The site on the divalent-cation tolerance protein CutA posed a problem of mixed chemistry. Its helices and loops offered hydrocarbon side chains and backbone carbonyls, while its strands set aromatic rings among acidic and basic residues. An antibody Fv had to cover the greasy parts without leaving polar groups short of partners.

Target sequence: MRFVCVFTTAPQLTFARKLAGLLIEKKLAACVTLIPSVESHYFWKGKKEKSREVQLIIKTTQKQFKKIERFFKKNHPYEVPELIGLPVLSASKNYSSWILSVLSDD

Starting heavy and light chains: VH: EVKLVESGGGLVQPGGSLRLSCATSGFNILKFGYAWVRQPPGKALEWLAFISGGVDVVTTDYSASVKGRFTISRDNSQSILYLQMNTLRAEDSATYYCARKVVRPNYYDYWGQGTLVTVSA VL: QVLMTQTPLSLPVSLGDQASISCRSSQSLVDSGGFTELEWYLQKPGQSPKLLIYKVSNRFSGVPDRFSGSGSGTDFTLKISRVEAEDLGVYYCFQSTHSPSTFGGGTKLEIK

This is the structural model for those sequences.
Amino acid sequence: MRFVCVFTTAPQLTFARKLAGLLIEKKLAACVTLIPSVESHYFWKGKKEKSREVQLIIKTTQKQFKKIERFFKKNHPYEVPELIGLPVLSASKNYSSWILSVLSDD
Amino acid sequence: EVKLVESGGGLVQPGGSLRLSCATSGFNILKFGYAWVRQPPGKALEWLAFISGGVDVVTTDYSASVKGRFTISRDNSQSILYLQMNTLRAEDSATYYCARKVVRPNYYDYWGQGTLVTVSA
Amino acid sequence: QVLMTQTPLSLPVSLGDQASISCRSSQSLVDSGGFTELEWYLQKPGQSPKLLIYKVSNRFSGVPDRFSGSGSGTDFTLKISRVEAEDLGVYYCFQSTHSPSTFGGGTKLEIK
């Protein structure tokens, strides 16, 4: 079983909380951690931009990644949202068991 | 070609109701935010209401002047925004604009041409 | 709600002059992350508003470099270094740092 941390951002904390709540409710994530204020530097339509965002760190399995991608196509407010999955090299035994239990449909 | 076109304005009596529409085309309605903004004749712009994109995760916000009387909504299948206006007053007489918000970096980049609402006895 | 006060209400200019428009907010527009969501719009006669400046000082695509925005906290300024006929109309400041979003009262730039 492969675990992943999925990274995405949101424009405000109120939106990020709703997004996190639905990810948990739909069993797309075991845990979603919010970092309320981050600063992103990027280019957009040829211009250098800087924005305040909320960082979401989504703890889940690799099987859920495509489901999260489909969910974001409908629900993420950006034209081109961040959606990056990082493989989890190691997780503690108890934490791994917990992730699997909360993502089970049983 | 991004377009927003308001319609549904007209003459209405005080206490009446009216629903404005904003037809959108040339972009994915789910990936932007939207506002209604009004302008009484010869007066300043007034921001009224906002709705986020998305299907299951939707946020709204309202100015104090219209909260409880006006409702912003969206029909995603038809790509139309609505403003339901209830309990209309003479001071609601204005040209009503819809505007598209690019949520990141955060600005309104396209506006409709406006639709006129006149509230008079 | 945040009150946005623009001065002057009317600004008569000759073509080629510099113009300066002030916008003052009733509260600081600096959010918890140090960002300020302050925009300037131009509404030409008979037209919808058009974005000029966002986040205090960033020119929107296609806006000439004779437009510049500055300021911080509660005090903001839009400058036009050399007014042209196409710049005439009503200028609005707009804040979205605080909910609900609010416009200023407008400044009319006109020839005189």

None of these antibodies was made or assayed, and all structures and binding effects are computed predictions. Numbering is sequential along each chain. Each mutant was compared with the template, meaning the best design up to that point.

The first mutant changed K to F at heavy position 31, in CDR-H1. The lysine had hydrogen-bonded to the backbone of target F72, K73 and H76 and rested against Y78 and E79. Predicted binding fell sharply. The mutant could not be placed reliably on the target, so its contacts were unknown. An amino group suits the carbonyls at the end of a helix, and a phenyl ring presumably could not stand in for it.

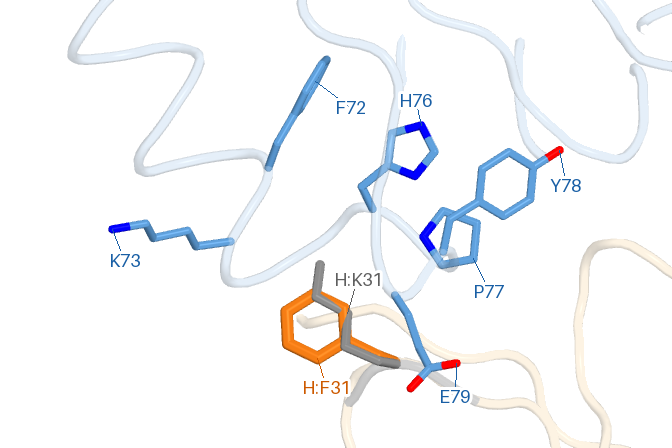
K to F at heavy 31, overlaid on the earlier design's pose near target F72, K73 and H76, with the old side chain gray, the new one orange and the target blue. Each close-up shows one of several predicted models, with close polar atoms joined by dashes; a bond that most other predictions lack is treated as absent in the text.

Two light-chain replacements came together, F to R at position 35 and N to D at position 58. F35 had lain across target E39, K50, S51 and R52, while N58 only grazed E49. Predicted affinity stood below the template's. R35 touched only R52, D58 sat close to the like-charged E49, and new hydrogen bonds elsewhere came with lost heavy-chain packing. Lost ring contact or charge repulsion could have been responsible, but neither replacement was tried alone.

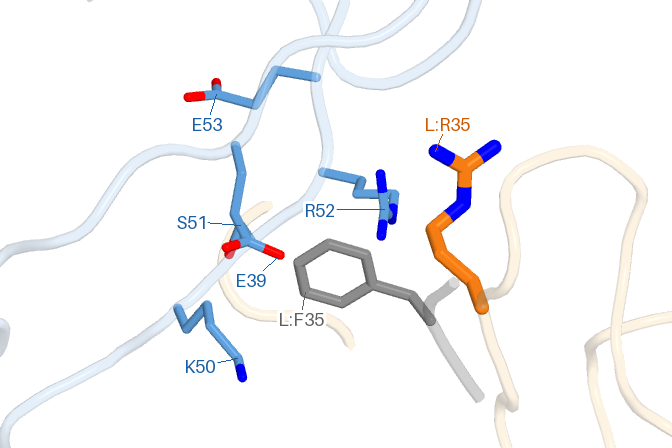
F to R at light 35, beside target E39, K50, S51 and R52.

Another mutant paired R to Y at heavy position 104 with Y to K at light position 54, a framework site. R104, in CDR-H3, had formed a salt bridge with target E53 and packed against Y42 and Y78. Light Y54 had touched and hydrogen-bonded to target E49. The pair appeared to lower modelled affinity. Y104 kept the packing, added S51 and reached E53 through a neutral hydrogen bond, while K54 exchanged ring contact for a salt bridge with E49. Either exchange might have caused the loss.

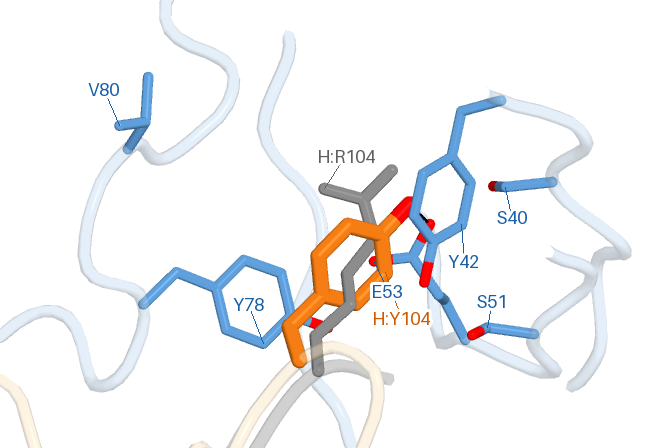
R to Y at heavy 104, among target Y42, S51, E53 and Y78.

In CDR-H2, V became I at heavy position 57. The valine had nestled against target F15, K18, L19, L22 and N75, with a backbone hydrogen bond to N75. Predicted binding went up, and this mutant became the template. I57 kept the first four partners but lost N75. No new contact explained the gain, though the extra carbon plausibly filled this largely hydrophobic helical patch better.

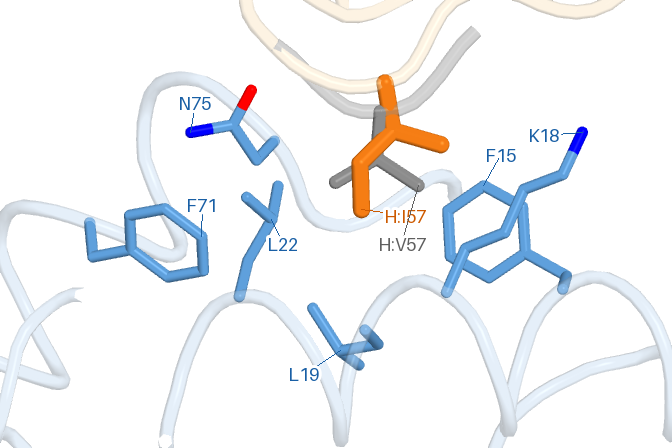
V to I at heavy 57, against target F15, K18, L19 and L22.

P was changed to V at heavy position 105, where the proline had touched target W44 and E49. Computed binding improved, and V105 joined I57 in the template. The valine packed against Y42 and E49, and neighbouring heavy R104 gained a backbone hydrogen bond to target S51. Removing the proline ring may have let the loop settle against the strands.

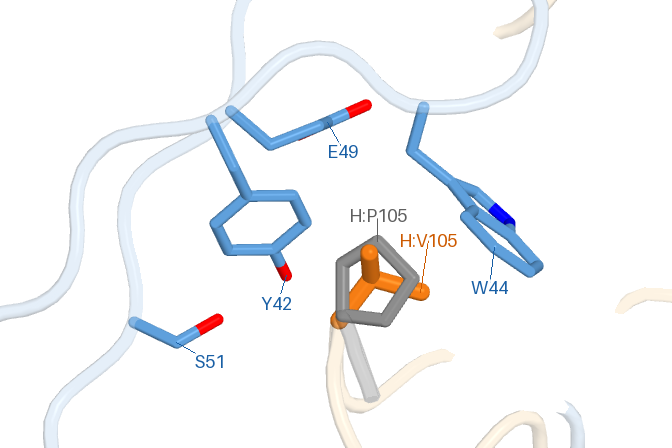
P to V at heavy 105, near target Y42, W44 and E49.

D to N at heavy position 56 was combined with F to Y at light position 35. D56 had touched target N75 and hydrogen-bonded to it through both backbone and side chain, and F35 had covered E39 and K50 to R52. Expected affinity came out below the template's. N56 preserved the N75 contacts, but Y35 lost E39, and light D31 stopped packing against target R52. That suggested a poorer fit for the hydroxylated ring, although the lost charge at heavy 56 could also have mattered.

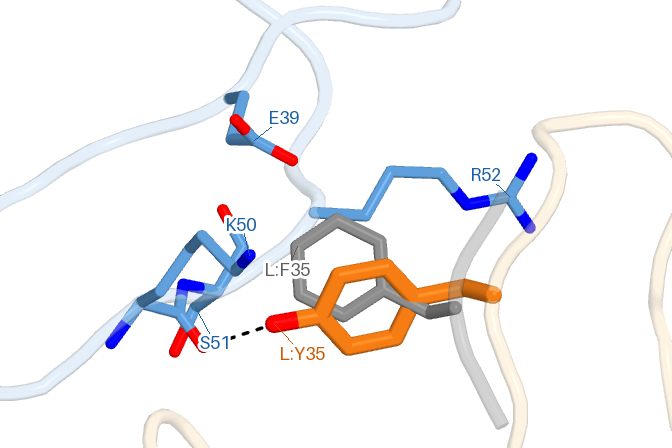
F to Y at light 35, beside target E39, K50, S51 and R52.

Y became W at light position 54, replacing the ring that lay against target E49 and hydrogen-bonded to it. This left predicted affinity far lower. W54 touched W44 and E49 without the hydrogen bond. CDR-H3 gained contacts with W44, but heavy R104 lost its packing on E53 and heavy V105 on E49. The larger ring probably both forfeited a polar contact and disturbed the adjacent loop.

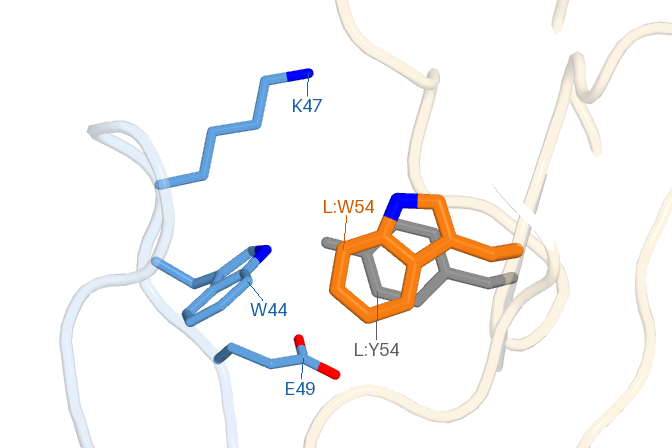
Y to W at light 54, near target W44, K47 and E49.

In CDR-L1, D was changed to Y at light position 31. The aspartate had rested against target R52 in a salt bridge. Predicted binding stayed about the same, and the template was kept. Y31 packed against R52 and hydrogen-bonded to it, and light S32 added a backbone hydrogen bond. Either these made up for the salt bridge, or it had contributed little.

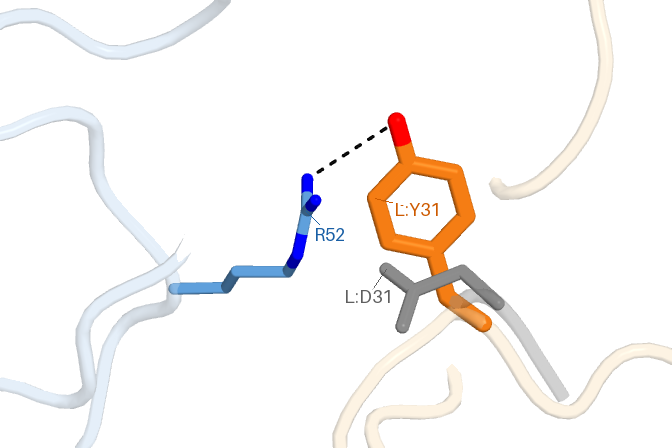
D to Y at light 31, beside target R52.

Nearby, G became S at light position 33, where the glycine had only brushed target S37 and R52. Modelled binding was essentially unchanged, so the glycine stayed. S33 hydrogen-bonded to S37 and touched R52. These contacts may merely have replaced equally good ones with water.

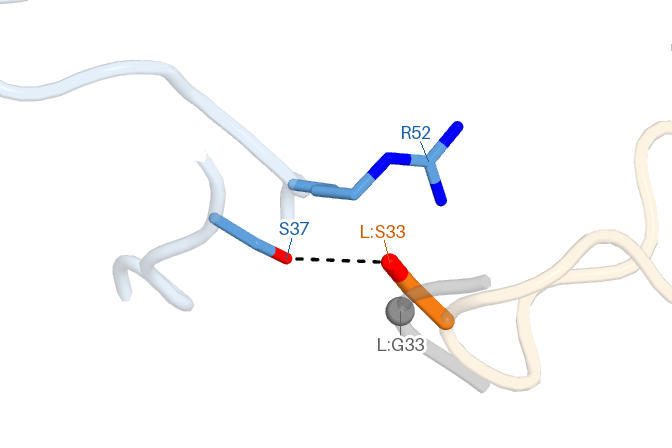
G to S at light 33, near target S37 and R52.

F was changed to L at heavy position 32, which had packed against target E79. Computed affinity stood about level with the template's, and the replacement was not kept. L32 retained E79 and formed a backbone-to-backbone hydrogen bond with P77. Heavy I57 and V103 gained contacts, while heavy K31 lost target Y78. An aromatic ring was apparently not required here.

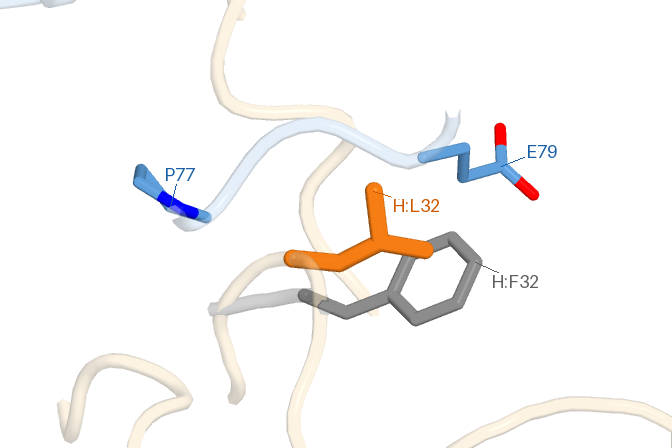
F to L at heavy 32, beside target P77 and E79.

In CDR-L3, P became E at light position 100, which had no consistent contact with the target. This seemed to leave predicted affinity where it was, and the proline remained. The glutamate found no steady partner either, and was probably too remote to matter.

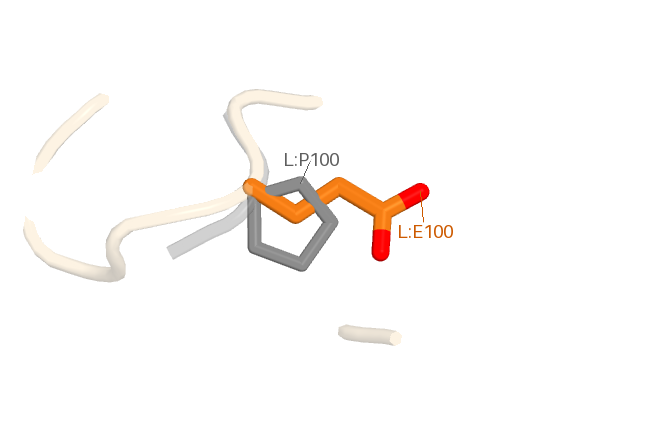
P to E at light 100, with no target residue close enough to be drawn.

A heavy-chain mutant combined G to D at position 54 with I to S at position 57. G54 had lightly touched target K74 and N75, while I57 covered F15, K18, L19 and L22. Predicted binding went down steeply. D54 only grazed N75 and S57 only K18, and heavy V55 and D56 lost their backbone hydrogen bonds to the K74–N75 segment. Uncovering the hydrophobic patch was a likely cause, but losing the glycine could also have distorted the loop.

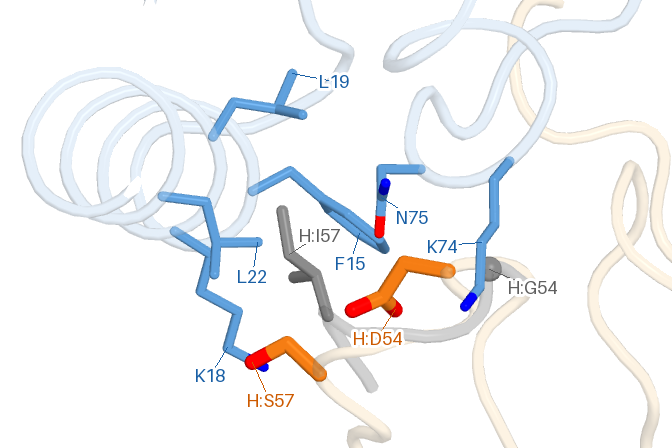
G to D at heavy 54 and I to S at heavy 57, near target F15, K18, L19, L22, K74 and N75.

D was changed to A at light position 31, the salt-bridge partner of target R52. Expected binding was little changed, and the template stood. A31 scarcely reached R52. Since both alanine and tyrosine were tolerated, the salt bridge probably added little, as is common for ion pairs exposed to water.

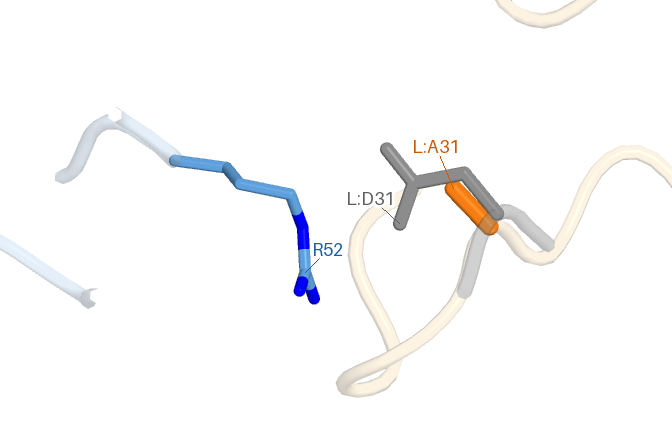
D to A at light 31, beside target R52.

R became V at heavy position 104. The arginine had paired with target E53, packed against Y42 and Y78, and hydrogen-bonded to S51 through its backbone. Predicted affinity fell far below the template's. V104 made backbone hydrogen bonds to Y42 and S51 and touched Y42, W44 and Y78, but no longer reached E53. Together with the earlier Y104 double mutant, this suggested that the site preferred a long, positively charged side chain.

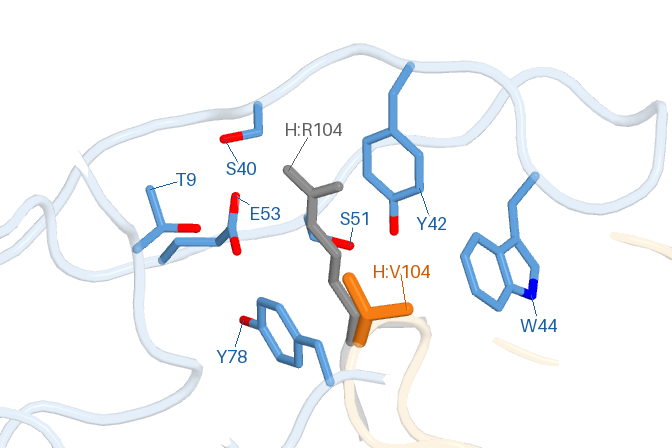
R to V at heavy 104, among target Y42, W44, S51, E53 and Y78.

Y was changed to F at light position 54, removing the hydroxyl from the ring that touched and hydrogen-bonded to target E49. This appeared to leave computed affinity lower. F54 kept the packing but not the hydrogen bond, which pointed to the hydroxyl as a real contributor. Among the residues tried here, only tyrosine offered E49 both a ring and a hydrogen bond.

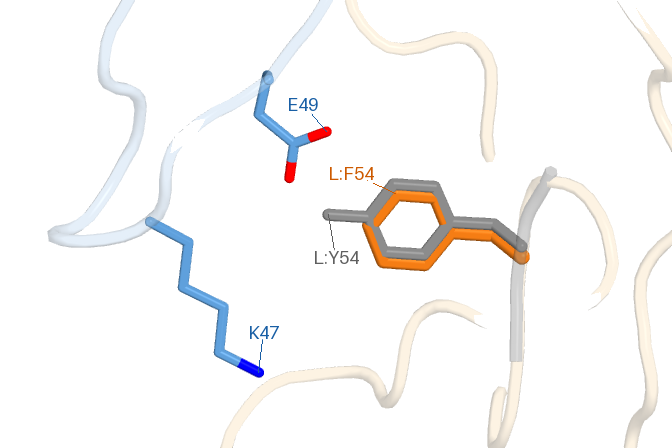
Y to F at light 54, near target K47 and E49.

K became Y at heavy position 31. The lysine had hydrogen-bonded to the backbone of target F72, K73 and H76 and touched K73, Y78 and E79. Predicted binding went down. Y31 kept only the hydrogen bond to K73 and the contact with E79. Its hydroxyl probably recovered part of what phenylalanine could not supply, but neither ring could serve several carbonyls as a charged amino group can.

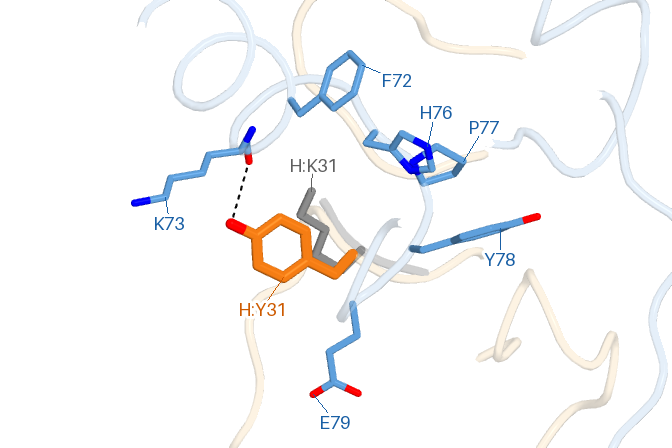
K to Y at heavy 31, near target F72, K73, H76 and E79.

S to M at heavy position 52 came with R to P at light position 59. S52 had hardly touched target F15, and R59 had made a backbone hydrogen bond to K47. Modelled binding improved, and both replacements entered the template. M52 packed against P11 and F15, P59 kept the bond to K47, and heavy I57 regained a backbone hydrogen bond to N75. Wider hydrophobic coverage was a plausible reason, though neither replacement was tested separately.

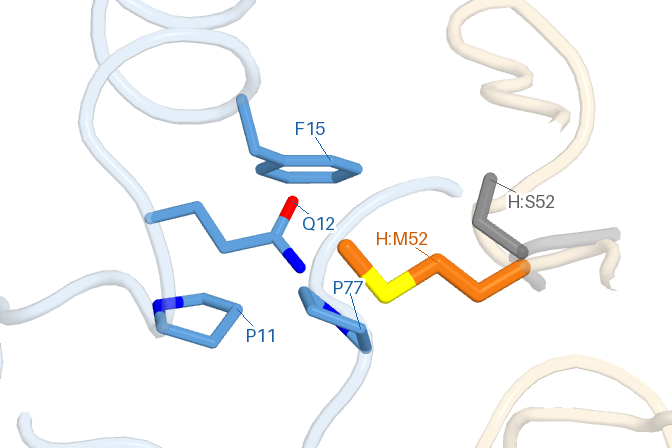
S to M at heavy 52, beside target P11 and F15.

The best design overall carried heavy M52, I57 and V105 and light P59. Its modelled interface was a confident one, and it was predicted to bind far better than the starting antibody.

Final heavy and light chains: VH: EVKLVESGGGLVQPGGSLRLSCATSGFNILKFGYAWVRQPPGKALEWLAFIMGGVDIVTTDYSASVKGRFTISRDNSQSILYLQMNTLRAEDSATYYCARKVVRVNYYDYWGQGTLVTVSA VL: QVLMTQTPLSLPVSLGDQASISCRSSQSLVDSGGFTELEWYLQKPGQSPKLLIYKVSNPFSGVPDRFSGSGSGTDFTLKISRVEAEDLGVYYCFQSTHSPSTFGGGTKLEIK

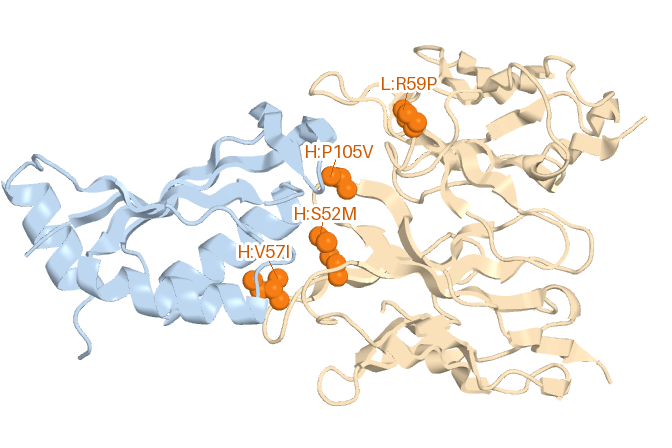
The whole final complex, with the target pale blue, the antibody pale orange and the side chains that differ from the start as orange spheres.

The predictions favored three specific polar partners: lysine at heavy 31 for the backbone of target F72, K73 and H76, arginine at heavy 104 for E53, and tyrosine at light 54 for E49. They favored hydrophobic bulk on the helical patch around F15, L19 and L22, with isoleucine at heavy 57 and, less certainly, methionine at heavy 52. Valine was preferred to proline at heavy 105, against target Y42. Double mutants gave weaker support for keeping light F35 over the K50–R52 strand, and heavy G54 and D56 beside N75.

Light 31, 33 and 100 and heavy 32 tolerated the replacements tried without predicted gain, and extra contact with target W44 was no sign of a better design. The changes to avoid were aromatic rings at heavy 31, a short hydrophobic residue at heavy 104, a larger or hydroxyl-free ring at light 54 and, probably, a small polar residue at heavy 57 or an added charge beside a like charge on the target.